# Nanobody edits against bleomycin resistance protein

A tyrosine on a β-strand marked this site on the target, bleomycin resistance protein. The starting nanobody met that tyrosine with both CDR2 and CDR3.

Target sequence: MERKSHLLKGIPVLASLNIKKTVDFYQTKLGFNRLGYLDDNYAVIARDNFVVHFWKCNDKIHPENTSCYVDVEDIDTLYKELKTFGVIHPNGTLKNHPYGMREFAILDLDGNLIKFGQEIEN

Starting nanobody: QVQLVESGGGSVQAGGSLRLSCAASGYTLSSGDVGWFRQAPGKEREGVAALNMWTLEEYYADSVKGRFTVSLDNAKNTVYLQMNSLKPEDTALYYCAAARGFYSDGLRPSLYQYWGQGTQVTVSA

Here is the predicted structure of the unmutated complex.
Amino acid sequence: MERKSHLLKGIPVLASLNIKKTVDFYQTKLGFNRLGYLDDNYAVIARDNFVVHFWKCNDKIHPENTSCYVDVEDIDTLYKELKTFGVIHPNGTLKNHPYGMREFAILDLDGNLIKFGQEIEN
Amino acid sequence: QVQLVESGGGSVQAGGSLRLSCAASGYTLSSGDVGWFRQAPGKEREGVAALNMWTLEEYYADSVKGRFTVSLDNAKNTVYLQMNSLKPEDTALYYCAAARGFYSDGLRPSLYQYWGQGTQVTVSA
């Protein structure tokens, strides 16, 4: 039988103006408490099964034009948690959309947009 | 000099829980893979759990999946093994280990350069 490749999962690589400050923000504001590889130019962090990488950049255009989308279980509980830290995007509050998703969004400290979504159950 | 020191072993009744700790000095654990291994009397050393610090993927032996969890506390430079629903067959000497690289499945002992002395876990029926 011939071996076949398959993709496993996607891991976003987002931009950071300051790696230490980004790690602190994600840990204290977003609950990303799983910290892996870390130096002044790169970080690997996670919350639950969601892993994200950061590369050190020198221009805010990079984080300000980068986004990712995260599937979530129990999005209402997550929204309540994150709302207490003031990170919710003013135009991205939690609501249901006609394409069948309940969504909200945040901006991180450097302007990366993180969208969270959960399928609306029938 | 790299040293890994395990603690948290002991005796427990079947169905109980234990949390093993492994503190590292002279080496930053997040710089490579970390793993837990065990050896029962008369048996070969086997991989129990491993954590790849580049992908944050966790690897477990089939016999412990759903019962054991590996994790790292970067601030304390300490790796943990949470062992729940313990069985008599989990009785063994448990070792932590660290590798200089990142590997896709870190349950093979030959991947690891640094080893602790081991801590005994005994699970009575």
């Amino acid at each position: 039988m011939e071996r076949k490749s398959h993709l496993l999962k996607g891991i976003p690589v987002l931009a950071s103006l300051n790696i230490k400050k980004t790690v602190d923000f994600y840990q204290t504001k977003l609950g990303f408490n799983r910290l892996g590889y870390l130096d002044d130019n790169y970080a690997v962090i996670a919350r639950d099964n969601f892993v994200v990488h950061f590369w050190k950049c020198n221009d805010k255009i990079h984080p300000e034009n980068t986004s990712c989308y995260v599937d979530v279980e129990d999005i209402d509980t997550l929204y309540k948690e994150l709302k207490t830290f003031g990170v919710i995007h003013p135009n991205g509050t939690l609501k249901n959309h006609p394409y069948g998703m309940r969504e909200f969004a945040i901006l991180d400290l450097d302007g990366n947009l993180i969208k969270f979504g959960q399928e609306i159950e029938n | 000099q790299v040293q890994l020191v395990e603690s948290g072993g002991g005796s427990v009744q079947a169905g109980g829980s234990l949390r093993l700790s492994c503190a590292a000095s002279g080496y930053t654990l997040s710089s490579g893979d970390v793993g837990w291994f065990r050896q029962a009397p008369g048996k070969e050393r086997e991989g129990v759990a491993a954590l790849n610090m580049w992908t944050l993927e966790e690897y477990y032996a089939d016999s412990v999946k759903g019962r054991f969890t590996v994790s790292l506390d970067n601030a304390k430079n300490t790796v943990y093994l949470q062992m729940n629903s313990l069985k008599p067959e989990d009785t063994a000497l448990y070792y932590c280990a660290a590798a200089r690289g990142f590997y896709s499945d870190g349950l093979r002992p030959s991947l690891y350069q640094y080893w602790g002395q081991g801590t005994q876990v005994t699970v009575s029926a």

Every structure and outcome described here was computed, and none was measured. Numbering runs sequentially along each chain and follows no antibody scheme. Target residues are labelled as such, and all others belong to the nanobody. Each step was made on the reference, meaning the best design up to that point.

Step 1. The edits were p.Leu51Met and p.Glu58Ser in CDR2 and p.Phe102Pro in CDR3. Leu51 had made no consistent contact, Glu58 had formed a salt bridge with target Arg34, and Phe102 had rested against target Tyr37. The combination was predicted to be very harmful. No reliable binding pose emerged. Serine cannot supply the lost charge and proline may have distorted CDR3, but their effects could not be separated.

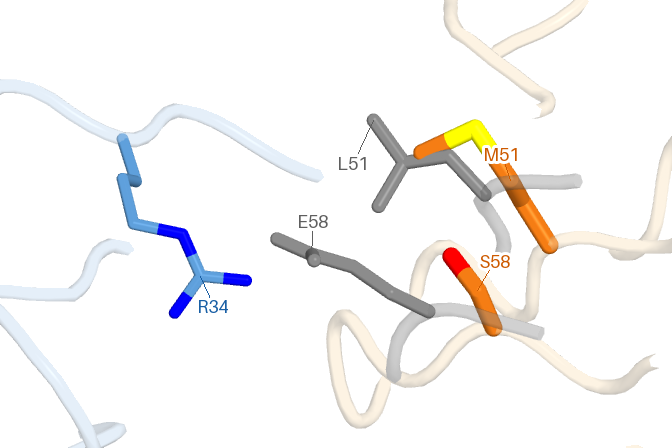
Edits p.Glu58Ser and p.Leu51Met near target Arg34, with old side chains in gray, new ones in orange and the target in blue. Here and below, any dashes link polar atoms that lie close in one sampled model; the discussion ignores those that don't recur across predictions.

Step 2. Two CDR2 neighbors changed through p.Leu56Phe and p.Glu57Leu. Leu56 had nestled among target Arg34, Gly36, Val44, Ile45 and Val51, with a backbone hydrogen bond to that arginine, while Glu57 had paired with target Lys9. The variant came out far behind in the prediction and could not be placed with confidence. The ring may have been too bulky for the leucine's niche, and position 57 no longer carried a charge to attract the lysine.

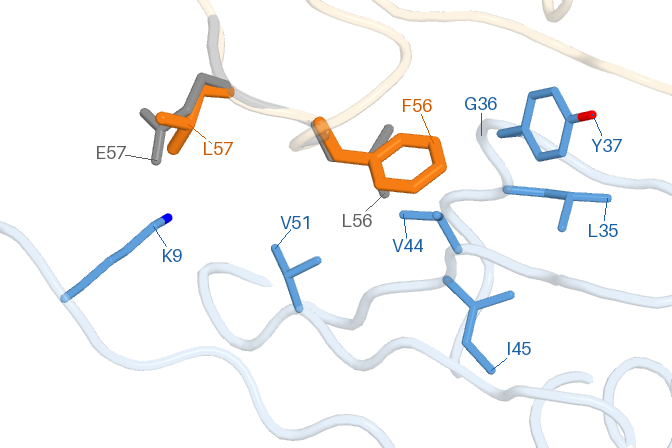
Edits p.Leu56Phe and p.Glu57Leu with target Lys9, Gly36, Val44, Ile45 and Val51.

Step 3. The edit p.Glu57Asp shortened the acid facing target Lys9, and p.Phe102Tyr added a hydroxyl to the ring lying on target Tyr37. The calculation favored the pair, and this design became the reference. Asp57 kept the salt bridge, Tyr102 only grazed target Tyr37, and Thr55 gained a backbone hydrogen bond to target Lys9. The shorter acid may have drawn CDR2 closer to the lysine, although neither edit was tested alone.

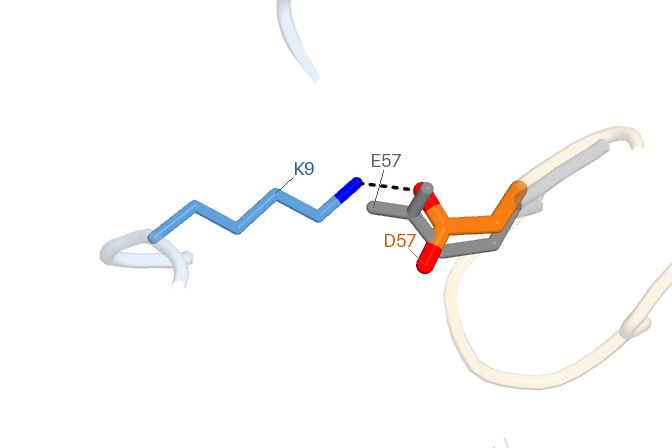
Edit p.Glu57Asp beside target Lys9.

Step 4. This step combined p.Leu51Val with p.Tyr102Asn. In the reference, Leu51 had brushed target Arg34 and Tyr102 had brushed target Tyr37. Together the edits were predicted to be harmful. Neither smaller replacement held a consistent contact, so the loss of these light touches may have mattered, though which one was unclear.

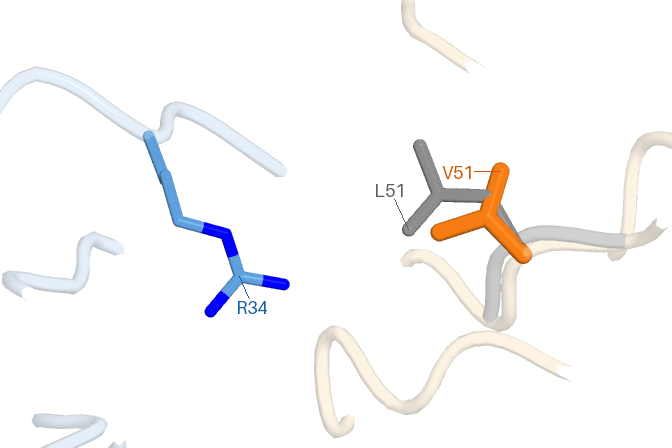
Edit p.Leu51Val near target Arg34.

Step 5. CDR1 received p.Ser30Arg and p.Ser31Leu, and CDR3 received p.Tyr102Ala. All three old residues had lightly touched target Tyr37, and Ser30 had also skimmed target Gly36 and Leu38. The calculation strongly disfavored the set and gave no dependable complex. Two much larger side chains may have crowded the space between CDR1 and the target strand, and the missing ring could have added to the cost.

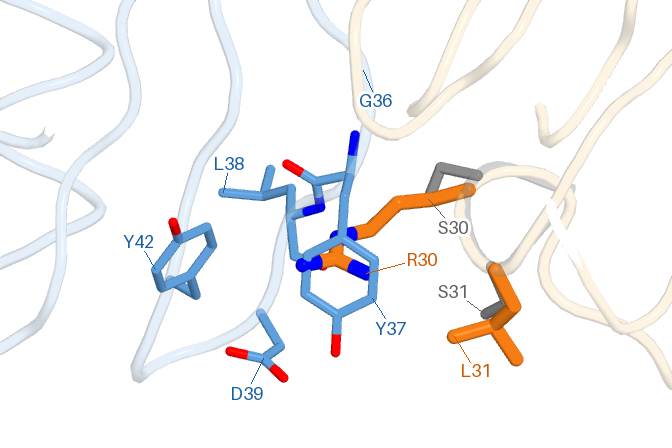
Edits p.Ser30Arg and p.Ser31Leu with target Gly36, Tyr37, Leu38, Asp39 and Tyr42.

Step 6. The edits p.Trp54Phe and p.Asp57Ser both fell in CDR2. Trp54 had lain against target Tyr37, Tyr42 and His53, with a backbone hydrogen bond to the histidine, and Asp57 had bridged to target Lys9. In the prediction this design came out far behind. Its position on the target was uncertain. Phenylalanine probably covered less of the aromatic patch, but the simultaneous loss of the acid could also explain the result.

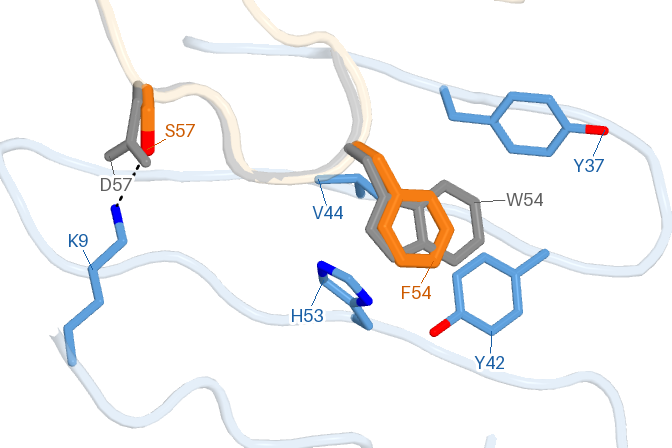
Edits p.Trp54Phe and p.Asp57Ser with target Lys9, Tyr37, Tyr42 and His53.

Step 7. Here p.Leu56Asn accompanied p.Asp57Glu. Leu56 had contacted two target strands, at Arg34 to Gly36 and Val44 to Ala46, while Asp57 had paired with target Lys9. The edits were predicted to be very harmful, leaving no trustworthy pose. Glu57 had formed the salt bridge in the starting design, so suspicion fell mainly on Asn56, whose polar amide would be costly to bury against a largely nonpolar surface.

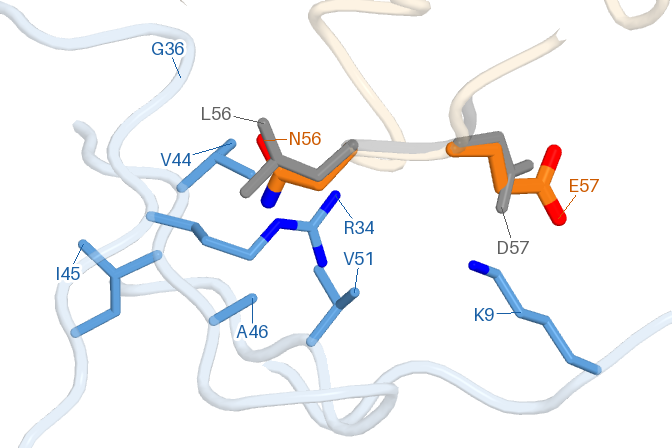
Edits p.Leu56Asn and p.Asp57Glu with target Lys9, Arg34, Val44, Ile45 and Ala46.

Step 8. The edits were p.Ser30Met, p.Met53Gly and p.Leu56Ile. Ser30 had skimmed target Gly36 to Leu38, Met53 had covered target Gly36 and shared a backbone hydrogen bond with target Tyr37, and Leu56 had sat against target Val44 and its neighbors. The variant was heavily disfavored by the calculation. No convincing pose was found. Glycine may have loosened CDR2, β-branched isoleucine may have fitted poorly, or methionine may have crowded CDR1.

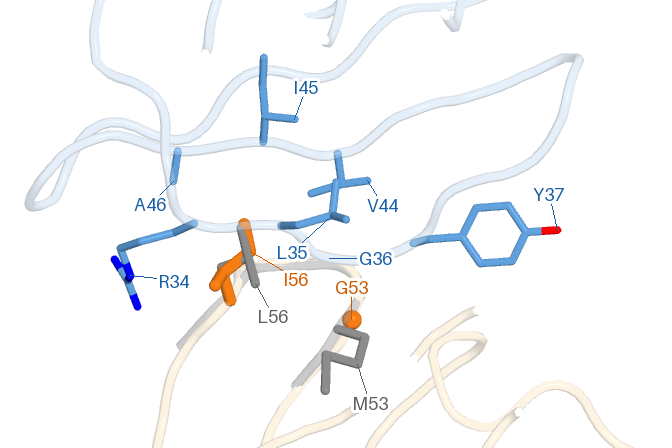
Edits p.Leu56Ile and p.Met53Gly with target Arg34, Gly36, Tyr37, Val44 and Ile45.

Step 9. CDR2 took p.Leu51Val, p.Met53Asn and p.Glu58Asp. Leu51 had grazed target Arg34, Glu58 had formed a salt bridge with it, and Met53 had lain over target Gly36 while bonding to the backbone of target Tyr37. This design came out ahead in the prediction, and all three edits were carried forward. The new residues made the same contacts as the old, so the contacts did not explain the gain.

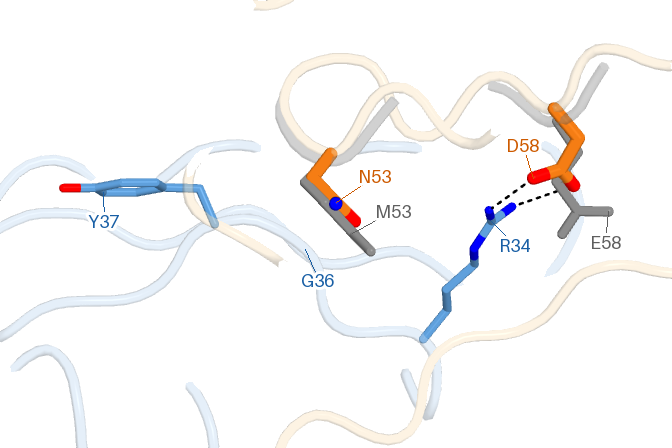
Edits p.Met53Asn and p.Glu58Asp with target Arg34, Gly36 and Tyr37.

Step 10. This step introduced p.Ser31Pro, p.Leu56Asn and p.Asp58Tyr. Ser31 had brushed target Tyr37, Leu56 had filled the niche around target Val44, Ile45 and Val51, and Asp58 had paired with target Arg34. The calculation disfavored the edits by a wide margin and settled on no reliable pose. As in step 7, asparagine probably suited the niche poorly, though the missing acid and a stiffer CDR1 were also candidates.

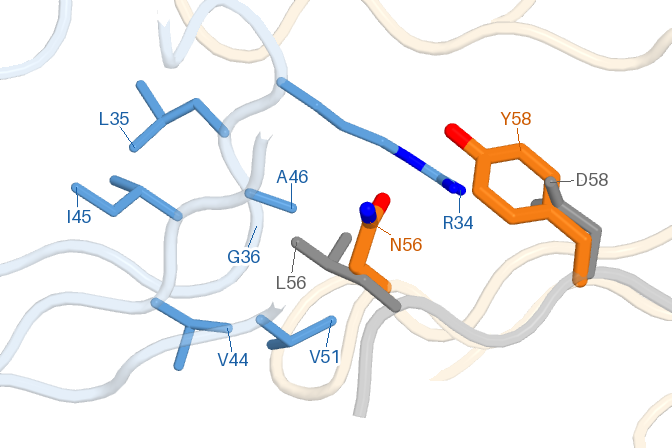
Edits p.Leu56Asn and p.Asp58Tyr with target Arg34, Val44, Ile45 and Val51.

Step 11. The edit p.Ser30Thr added a methyl group to a residue that had skimmed target Gly36 to Leu38, while p.Tyr102Phe restored the original ring at a light contact with target Tyr37. The pair was predicted to be helpful and entered the reference. Thr30 pressed against target Gly36 and hydrogen-bonded to its backbone, whereas the contact at position 102 stayed faint. That pointed to threonine as the likelier contributor, perhaps because glycine, having no side chain, left room for a close approach.

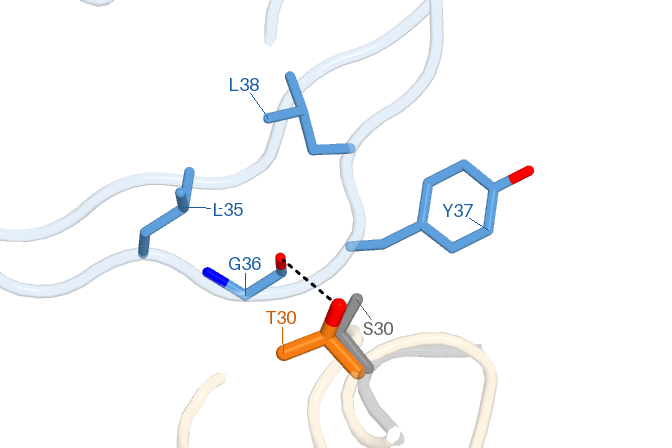
Edit p.Ser30Thr beside target Leu35, Gly36, Tyr37 and Leu38.

Step 12. The edits were p.Thr30Ser, p.Ser31Thr and p.Asn53Met. Thr30 had bonded to target Gly36, Ser31 had grazed target Tyr37, and Asn53 had paired with that tyrosine's backbone. The result came out behind in the prediction. Thr31 leaned on target Tyr37, and Met53 kept the backbone bond and covered target Gly36. However, Ser30 made only faint contacts and Thr55 lost its packing against target Ile11, losses that apparently outweighed the gains.

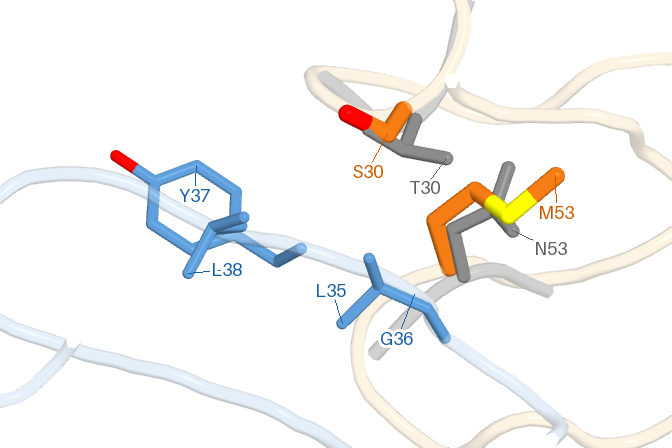
Edits p.Asn53Met and p.Thr30Ser along target Leu35 to Leu38.

Step 13. Each CDR changed, through p.Thr30His, p.Asp57Gln and p.Phe102Val. Thr30 had bonded to target Gly36, Asp57 had bridged to target Lys9, and Phe102 had brushed target Tyr37. These edits were predicted to be very harmful. His30 lay against target Tyr37, while Gln57 and Val102 scarcely reached target Lys9 and Leu8, respectively. Asp58 lost its salt bridge, and framework Asn74 traded target Leu35 for target Tyr37. Such changes at unedited positions suggested that the whole nanobody had shifted.

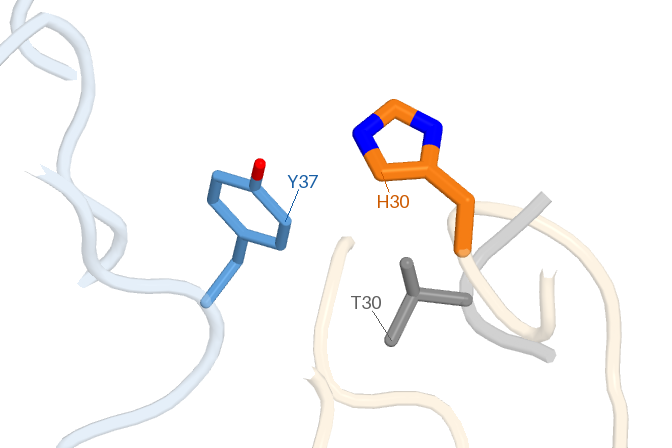
Edit p.Thr30His beside target Tyr37.

Step 14. This step paired p.Val51Leu with p.Asp57Arg. Val51 had lightly touched target Arg34, and Asp57 had formed the salt bridge with target Lys9. The calculation strongly disfavored the variant. Leu51 kept its light contact, but Arg57 only grazed target Leu8 and Lys9, and Thr55 lost its hold on target Lys9 and Ile11. Repulsion between arginine and lysine plausibly pushed this part of CDR2 away.

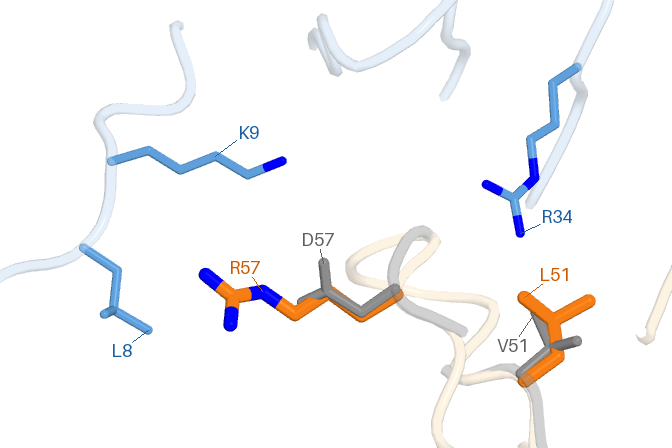
Edits p.Asp57Arg and p.Val51Leu with target Leu8, Lys9 and Arg34.

Step 15. The edits p.Leu56Arg and p.Asp57Asn replaced the leucine seated among target Arg34, Gly36, Val44, Ile45 and Val51 and the acid paired with target Lys9. The design came out far behind in the prediction, with no credible placement on the target. A likely reason was that a long, positive side chain faced a nonpolar niche bordered by an arginine, just as the neighboring negative charge was removed.

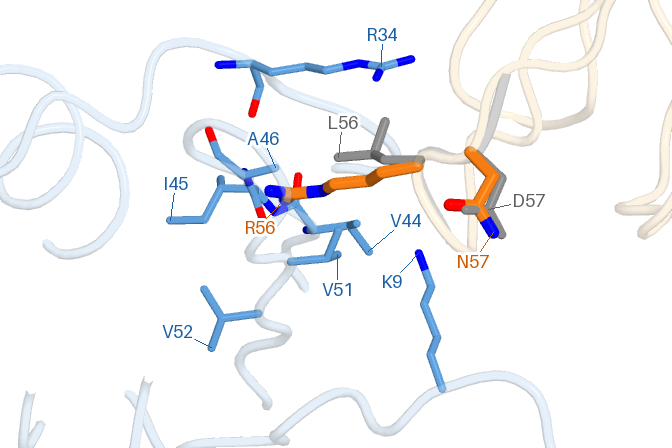
Edits p.Leu56Arg and p.Asp57Asn with target Lys9, Arg34, Val44, Ile45 and Val51.

Step 16. Three starting residues returned through p.Thr30Ser, p.Asn53Met and p.Asp58Glu. Thr30 and Asn53 had bonded to the backbones of target Gly36 and Tyr37, and Asp58 had paired with target Arg34. The reversal was disfavored by the calculation. Met53 and Glu58 preserved their bonds, but Ser30 did not. Thr55 also slipped off target Ile11, and the Asn74 hydrogen bond moved from target Leu35 to target Gly36. The resemblance to step 12 implicated the shared edits at positions 30 and 53 without separating them.

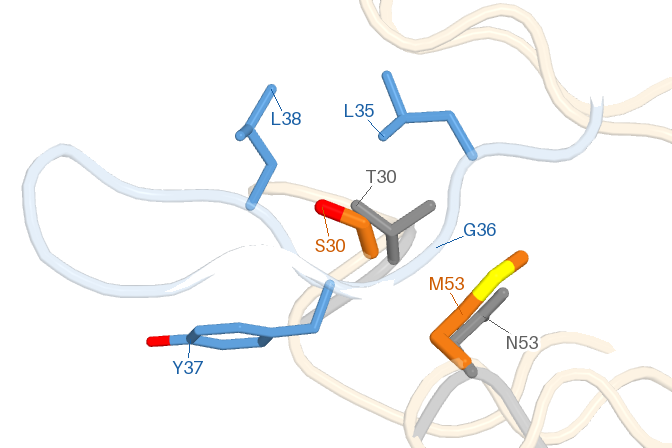
Edits p.Asn53Met and p.Thr30Ser with target Leu35, Gly36, Tyr37 and Leu38.

Step 17. The edits were p.Thr30Ser, p.Ser31Asn and p.Thr55Asn. Thr30 had rested on and bonded to target Gly36, Ser31 had brushed target Tyr37, and Thr55 had touched target Ile11 while making a backbone hydrogen bond to target Lys9. The set was predicted to be harmful. Asn31 settled against target Tyr37, but Asn74 lost its bond to target Leu35. Ser30 and Asn55 kept the hydrogen bonds without the packing, which suggested that one or both threonine methyl groups had been useful.

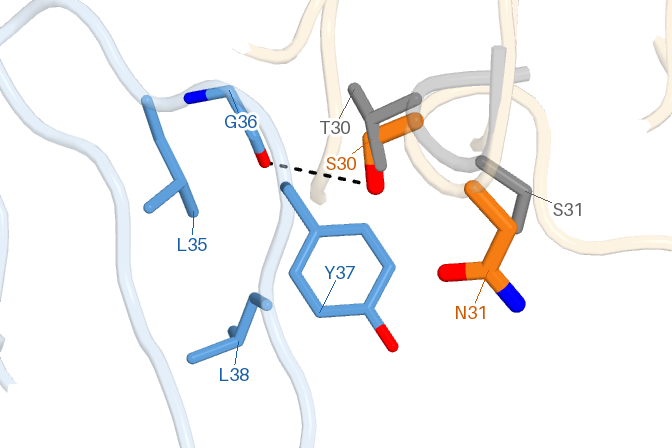
Edits p.Thr30Ser and p.Ser31Asn along target Leu35 to Leu38.

The best design overall was the reference from step 11, which differed from the start by p.Ser30Thr, p.Leu51Val, p.Met53Asn, p.Glu57Asp and p.Glu58Asp. It came out far ahead of the starting nanobody in the prediction, and its interface was modelled with confidence.

Final nanobody: QVQLVESGGGSVQAGGSLRLSCAASGYTLTSGDVGWFRQAPGKEREGVAAVNNWTLDDYYADSVKGRFTVSLDNAKNTVYLQMNSLKPEDTALYYCAAARGFYSDGLRPSLYQYWGQGTQVTVSA

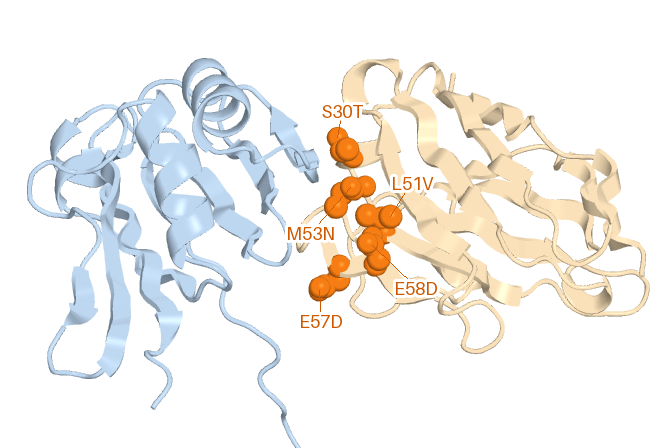
The whole final complex, with the target in pale blue, the nanobody in pale orange and the side chains that differ from the start as orange spheres.

The predictions favored an interface carried by CDR2. Its core was a large aromatic, Trp54, against target Tyr37, Tyr42 and His53, and an aliphatic Leu56 against target Val44, Ile45 and Val51. Two short acids, Asp57 and Asp58, met target Lys9 and Arg34, while Asn53 paired through its backbone with target Tyr37. Threonines at positions 30 and 55 combined hydrogen bonding with compact packing on target Gly36 and Ile11, and framework Asn74 held target Leu35. Positions 31, 51 and 102 lay at the margins.

The calculation disfavored every design that replaced Trp54 or Leu56, removed the negative charge at position 57 or 58, or put a bulky residue at position 30. Because the edits always came in groups, these cautions rest on combinations, and the one for Trp54 rests on a single step.